Designing a minibinder against Oceanobacillus FlgN

The binder covered a long, mostly helical surface of FlgN, a flagellar biosynthesis protein from Oceanobacillus, where nonpolar patches lie among charged and polar side chains. All structures and binding effects here are computed estimates, and only experiments could confirm them.

Target sequence: MSEKIISAINKLLVMHQEILELSKEKTVEIKDGHIDDLQSLLVKERKLARKLQHCEEERMQVVQEWALEVKLSNPTPTISEIIDYIDEDKQEELLTIATSLTDTIKEFKRQEQLNQVLLNESMKFVQLSLDLMSPTIKTMNYGSGKETKDTSRSVFDSKA

Starting binder, 88 residues: MSFAELIYLVRYLEDRINDEDSEYRRIVRELERSFERVAEKSKGKGGEEEEEEVEKEAPLLKSLLILVVAAFDRAKLNQYLRNLPFFN

In silico complex, binder last:
């Protein structure tokens, strides 16, 4: 039964290592403006994020089933609570993979913080580009006082 | 990317943007309007000048759309990261 917990956590570790590598590739493609490559990474990322959520749900279920079998009062035990009830050789294995998972998640968070900064700047570029493509901006041609097509509703038109 | 894929990505964003994402909502509307203008130009009887505009604008709109999707997907990852695992 403790083997199922270790297996579920190890699966999470592998999936987080994969999404961390995608995050690093995403950083490169954003910086270099490789838009088609970025699009491909986003497709992979969405699929991997769904798998991660499923793996986390599976881990929660495995831990809950274990807690019931050992008659633990807490149905959602921490790793510290779990470790007291398993063999010493399994304790070391569990701590090793849990530490690796924590470190991987911390690195993933740092990488994603960098991506957030880069994409905030990209969104400024998006807004500027869309504004320049706008019919209103194009017809203004940097000039002030540009009229809209609805200027035909002037005071004179209302008498008609 | 095909025109169908671009429409899918716009729909993807529209279906997932909520009230807290007002900046994204405005940007997606502007993207959608710009796609419609480029699609009309590509069907039009315009001369060489209009064809050159479509040739420039279509790849730009694709790039802008992918950047908006990247920024939006990044925001959704924040939600996942906040709810990450129990490790106490």

The binder's third helix ran along this surface and ended in a tail loop, while its first two helices made additional contacts. Each mutant was built on the running best and compared with it, beginning with the starting design. Mutations always refer to the binder.

Lys62Arg with Ile66Trp, both in the third helix, gave a predicted loss. Lys62 had formed a salt bridge with target Asp36, which arginine did not keep despite its charge. Ile66 had fitted against target Ile35, Leu38 and Gln39, whereas tryptophan held only Gln39, perhaps being too bulky for the site.

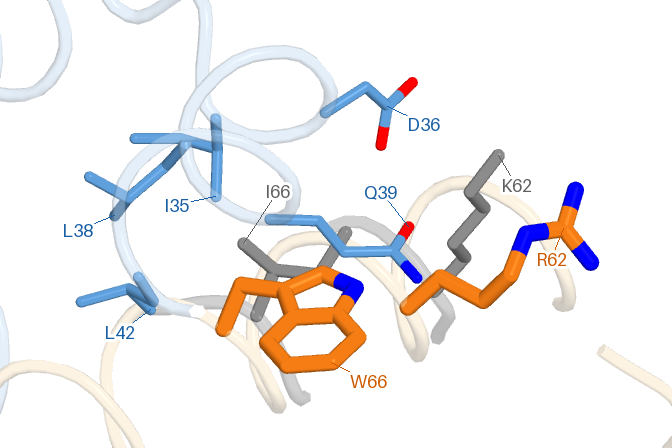
Ile66Trp and Lys62Arg near target Ile35, Asp36, Leu38 and Gln39, with old side chains gray, new ones orange and target residues blue. Dashes in these pictures mark polar contacts in a single prediction; the text follows the consensus of the predictions, so the two can differ.

Val68Leu in the third helix and Leu84Ala in the tail made a poorer predicted binder. Val68 had rested against target Met123 and Val126, but leucine only grazed Met123. The short alanine gave up target Ile105, so both positions lost nonpolar contact, and the binder moved.

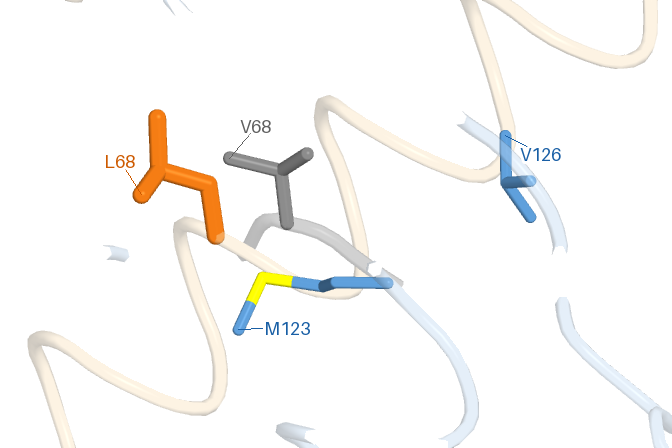
Val68Leu beside target Met123 and Val126.

Ile27Tyr in the second helix and Val69Ala in the third were computed to be unfavorable. Ile27 had leaned on target Met123, while tyrosine found no lasting partner in the repositioned binder. Position 69 was marginal before and after, which suggests that position 27 mattered more.

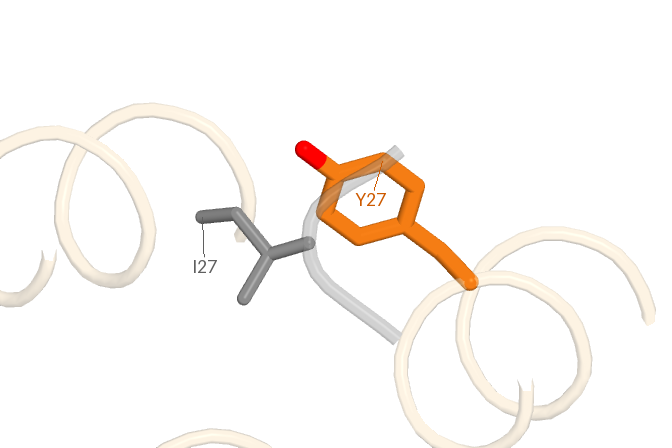
Ile27Tyr, with the old binder overlaid on the new pose and no target residue near enough to draw.

Ala70Leu with Leu81Lys, both in the third helix, produced a large predicted loss. The binder could no longer be placed reliably, leaving the new contacts unknown. Ala70 had sat against target Leu42 and Leu119, where leucine may not fit, and Leu81 had covered target Phe108, Lys109 and Glu112.

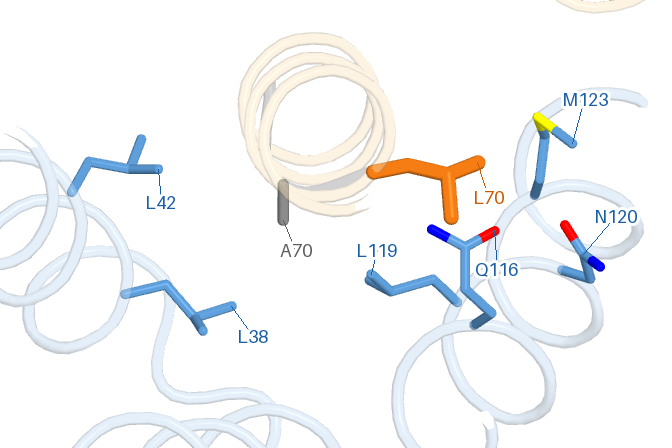
Ala70Leu among target Leu38, Leu42, Leu119 and Met123.

With Glu57Tyr in the third helix and Asn88Gln at the tail's end, the mutant was less likely to bind, by the model. Tyrosine kept the contact with target Met133, hydrogen-bonded to its backbone and reached Ser134, while glutamine lost only faint contacts. However, the binder shifted and its Arg26 and Glu30 lost hydrogen bonds to target Gln127, possibly outweighing the local improvement.

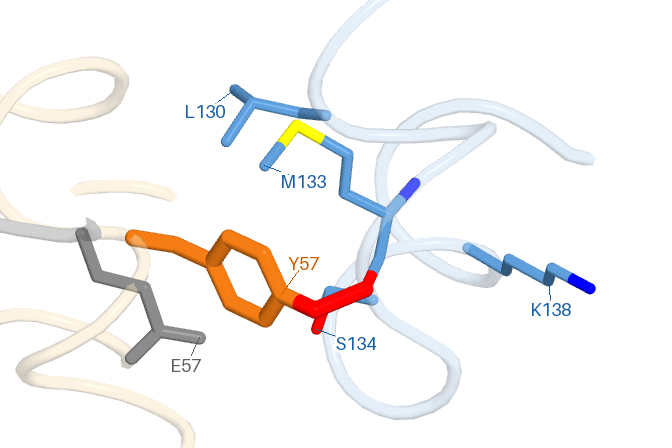
Glu57Tyr near target Leu130, Met133 and Ser134.

Glu30Arg in the second helix, paired with Leu81Lys, was a predicted loss. Arg30 turned a like-charge approach to target Asp131 into a salt bridge but gave up the hydrogen bond to Gln127. Lys81 retained only target Phe108. Since this mutant tolerated Lys81 without losing its placement, Ala70Leu probably drove the earlier collapse.

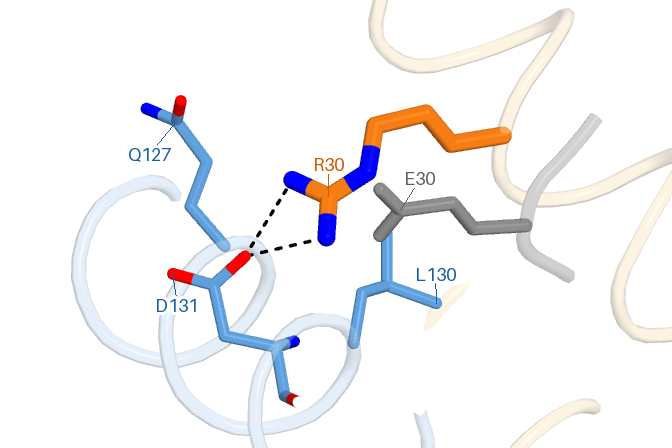
Glu30Arg beside target Gln127, Leu130 and Asp131.

Tyr12Met in the first helix and Leu64Val in the third made a much poorer predicted binder. Methionine lost the tyrosine's contact with target Arg46. Leu64 had spanned target Phe125, Val126, Ser129 and Leu130, whereas valine reached only Val126 and the binder slid. This nonpolar patch may need the longer side chain.

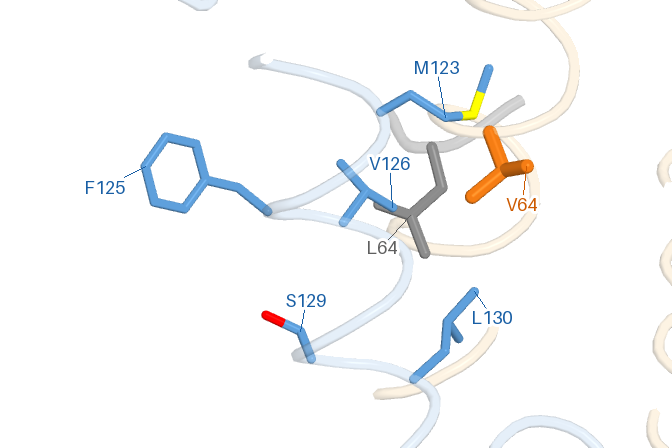
Leu64Val against target Phe125, Val126, Ser129 and Leu130.

Arg74Val with Asn78Phe, a turn apart in the third helix, gave a predicted gain. Valine kept contact with target Gln116 but surrendered the arginine's hydrogen bonds and its salt bridge to Glu112. Where Asn78 had had no stable partner, phenylalanine lay across target Glu112, Gln113 and Gln116, whose carbon-rich stems can plausibly support a ring. The first helix also picked up Val155 and Phe156 near the target's C-terminus. Both mutations were carried forward, their separate contributions unknown.

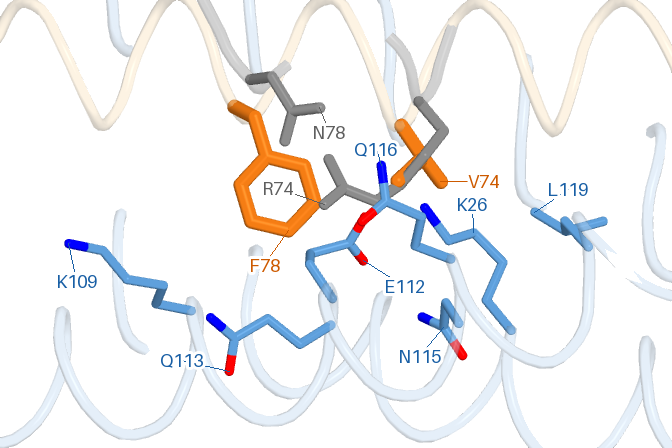
Arg74Val and Asn78Phe near target Glu112, Gln113, Gln116 and Leu119.

Ser63Met and Asp73Tyr, in the third helix, were computed to be unfavorable against this new running best. Methionine added target Val126 to the serine's contact with Ile35. Tyrosine lay against target Leu42, Glu45 and Arg46 but could not replace the aspartate's salt bridge to Arg46, a possible cost, and the binder changed position.

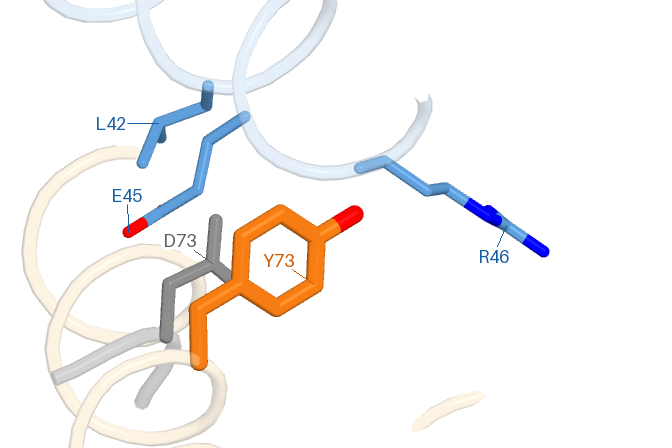
Asp73Tyr beside target Leu42, Glu45 and Arg46.

Leu31Phe in the second helix and Phe86His in the tail yielded a poorer predicted binder. Position 31 let go of target Leu130 as the binder moved. Phe86 had nestled among target Ile9, Arg59, Thr78, Ile79 and Ile82, and histidine held none of them, perhaps being too polar for this isoleucine-rich pocket.

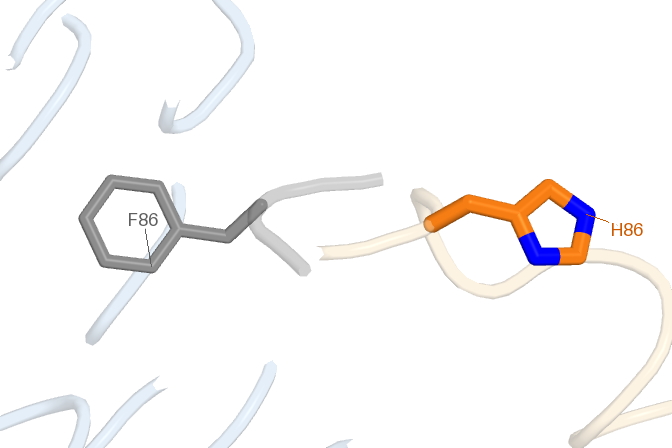
Phe86His, with the old binder overlaid on the new pose and no target residue within drawing range.

Glu32Gly with Ser34Asp, in the second helix, left the design less likely to bind, by the model. Position 32 lost target Phe156, and position 34 its faint touch on Leu130. These small changes hardly explain the result or the accompanying shift, although glycine may have destabilized the helix.

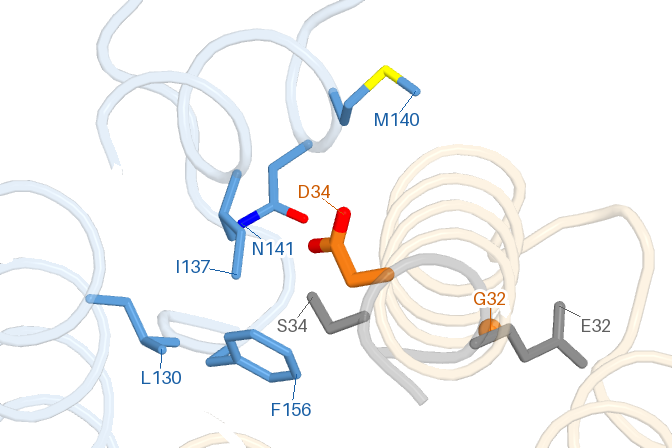
Ser34Asp and Glu32Gly near target Leu130 and Phe156.

Glu32Arg in the second helix and Leu65Ala in the third left predicted binding about the same. Position 65 had no persistent partner either way. Arg32 lost target Phe156, and the first helix released Val155 and Phe156, suggesting that these contacts were dispensable. Neither mutation was kept.

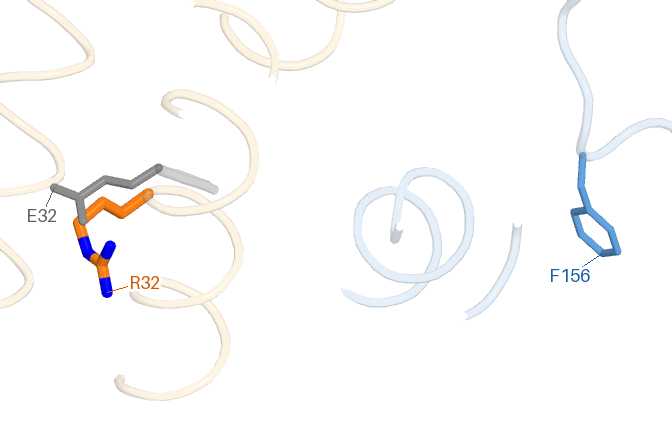
Glu32Arg near target Phe156.

Leu84Phe and Phe87Leu, both in the tail, were computed to be roughly neutral. Phe84 kept target Ile105 but dropped Glu56, while Leu87 kept target Leu101 and traded Ile79 for Ala98. These sites seemed to accept the exchange of large nonpolar residues, and the running best stood.

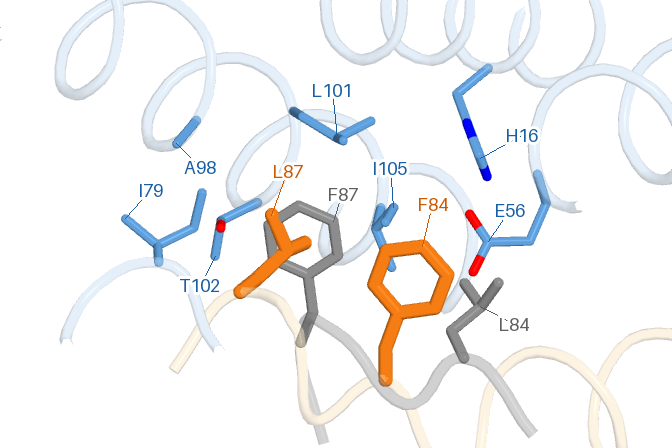
Phe87Leu and Leu84Phe near target Ile79, Ala98, Leu101 and Ile105.

Leu67Tyr with Leu77Gln, in the third helix, brought a predicted loss. Tyrosine retained target Ile35, Ser122 and Val126 and added Leu38, Leu119 and Met123, but the binder was displaced, so the wider contact may reflect crowding. Gln77 hydrogen-bonded to target Glu45 and lost Glu112, while placing a polar group beside Phe108.

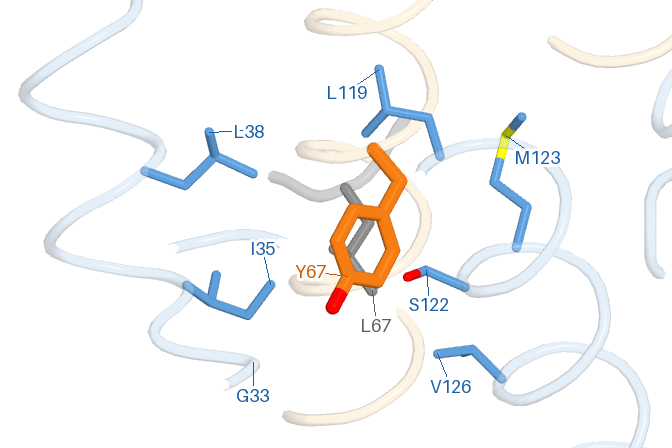
Leu67Tyr among target Ile35, Leu38, Leu119, Ser122, Met123 and Val126.

Ser63Lys with Leu77Phe, in the third helix, made a better predicted binder. Lysine kept target Ile35 and added Val126, presumably through its long carbon chain. Phe77 kept target Glu45 and Phe108 and exchanged Glu112 for Ile19, apparently filling a nonpolar recess more fully. Binder Lys56 gained target Met133, and binder Leu60 gained Val126 and Ser129, though poorer mutants had shown those contacts too. This pair joined the running best.

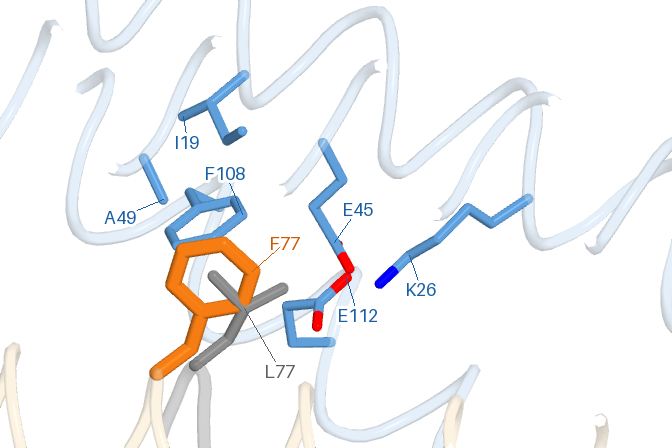
Leu77Phe near target Ile19, Glu45, Phe108 and Glu112.

Asp73Asn in the third helix and Phe86Tyr in the tail were computed to be strongly unfavorable. Asparagine replaced a like-charge approach to target Glu45 with a hydrogen bond but lost the salt bridge to Arg46. Tyr86 lost the phenylalanine's entire pocket and its backbone hydrogen bond with target Ile79. As with histidine, a polar ring seemed unwelcome there.

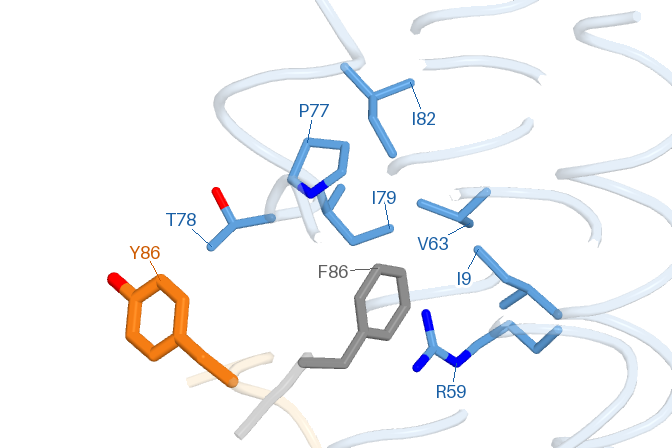
Phe86Tyr with target Ile9, Arg59, Val63, Ile79 and Ile82.

Lys56Arg with Asp73Asn, both in the third helix, was far less likely to bind, by the model. Arginine only brushed target Met133, which lysine had lain against. Asn73 again traded the Arg46 salt bridge for a hydrogen bond to Glu45, and binder Tyr12 also lost Arg46. Two large losses sharing Asp73Asn implicated the missing charge, though that mutation was never tried alone.

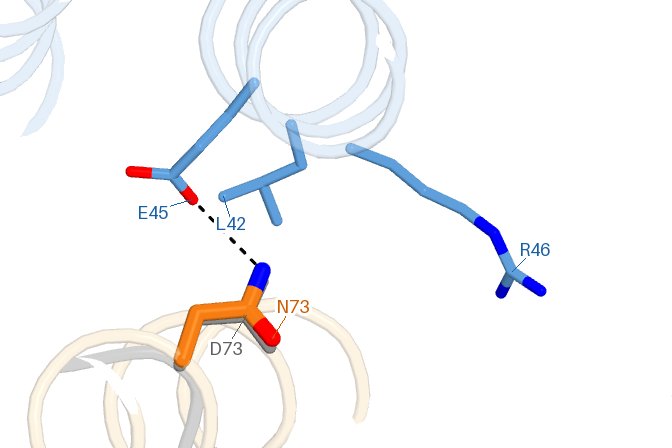
Asp73Asn near target Leu42, Glu45 and Arg46.

Arg26Glu in the second helix and the reversion Phe77Leu resulted in a predicted loss. Position 26 had no stable target contact before or after, while Leu77 gave up target Ile19 and returned to Glu112. This supported a role for the ring at position 77, although the charge reversal could also have contributed.

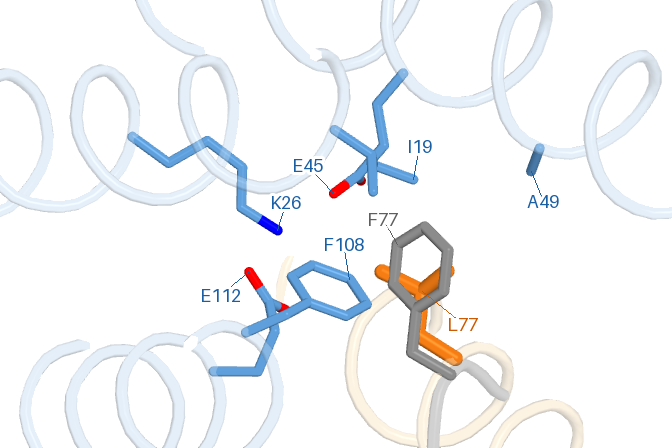
Phe77Leu near target Ile19, Glu45, Phe108 and Glu112.

The best design overall carried Ser63Lys, Arg74Val, Leu77Phe and Asn78Phe. It was a far better predicted binder than the start, with a confidently modelled interface.

Final sequence: MSFAELIYLVRYLEDRINDEDSEYRRIVRELERSFERVAEKSKGKGGEEEEEEVEKEAPLLKKLLILVVAAFDVAKFFQYLRNLPFFN

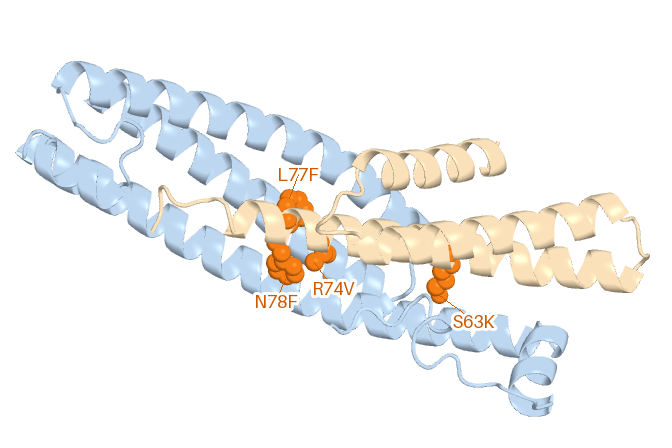
The final complex, with the target pale blue, the binder pale orange and side chains that differ from the start as orange spheres.

The predictions favor a mostly nonpolar face on the binder's third helix, with the caveat that mutations were always tested in pairs. Leu60, Leu64, Ile66 and Leu67 supplied medium-sized aliphatic side chains for the target surface around Ile35, Leu38, Met123, Val126 and Leu130, helped by the long Lys63. Position 70 appeared to need a small residue against target Leu42 and Leu119. Further along, the predictions favor Phe77 against target Ile19 and Phe108, Phe78 with Val74 over the stretch from Glu112 to Gln116, and Leu81 on Phe108. In the tail, they favor Phe86 in the pocket formed by target Ile9, Ile79 and Ile82, with large nonpolar residues at 84 and 87.

The charged contacts worth keeping were binder Asp73 with target Arg46 and, less certainly, binder Lys62 with target Asp36. The predictions argue against neutralizing position 73, shortening 64, enlarging 66, 67 or 70, and putting polar groups at 77, 81 or 86. Contacts with the target's C-terminal end appeared expendable, and a new hydrogen bond or salt bridge was not by itself a sign of better predicted binding.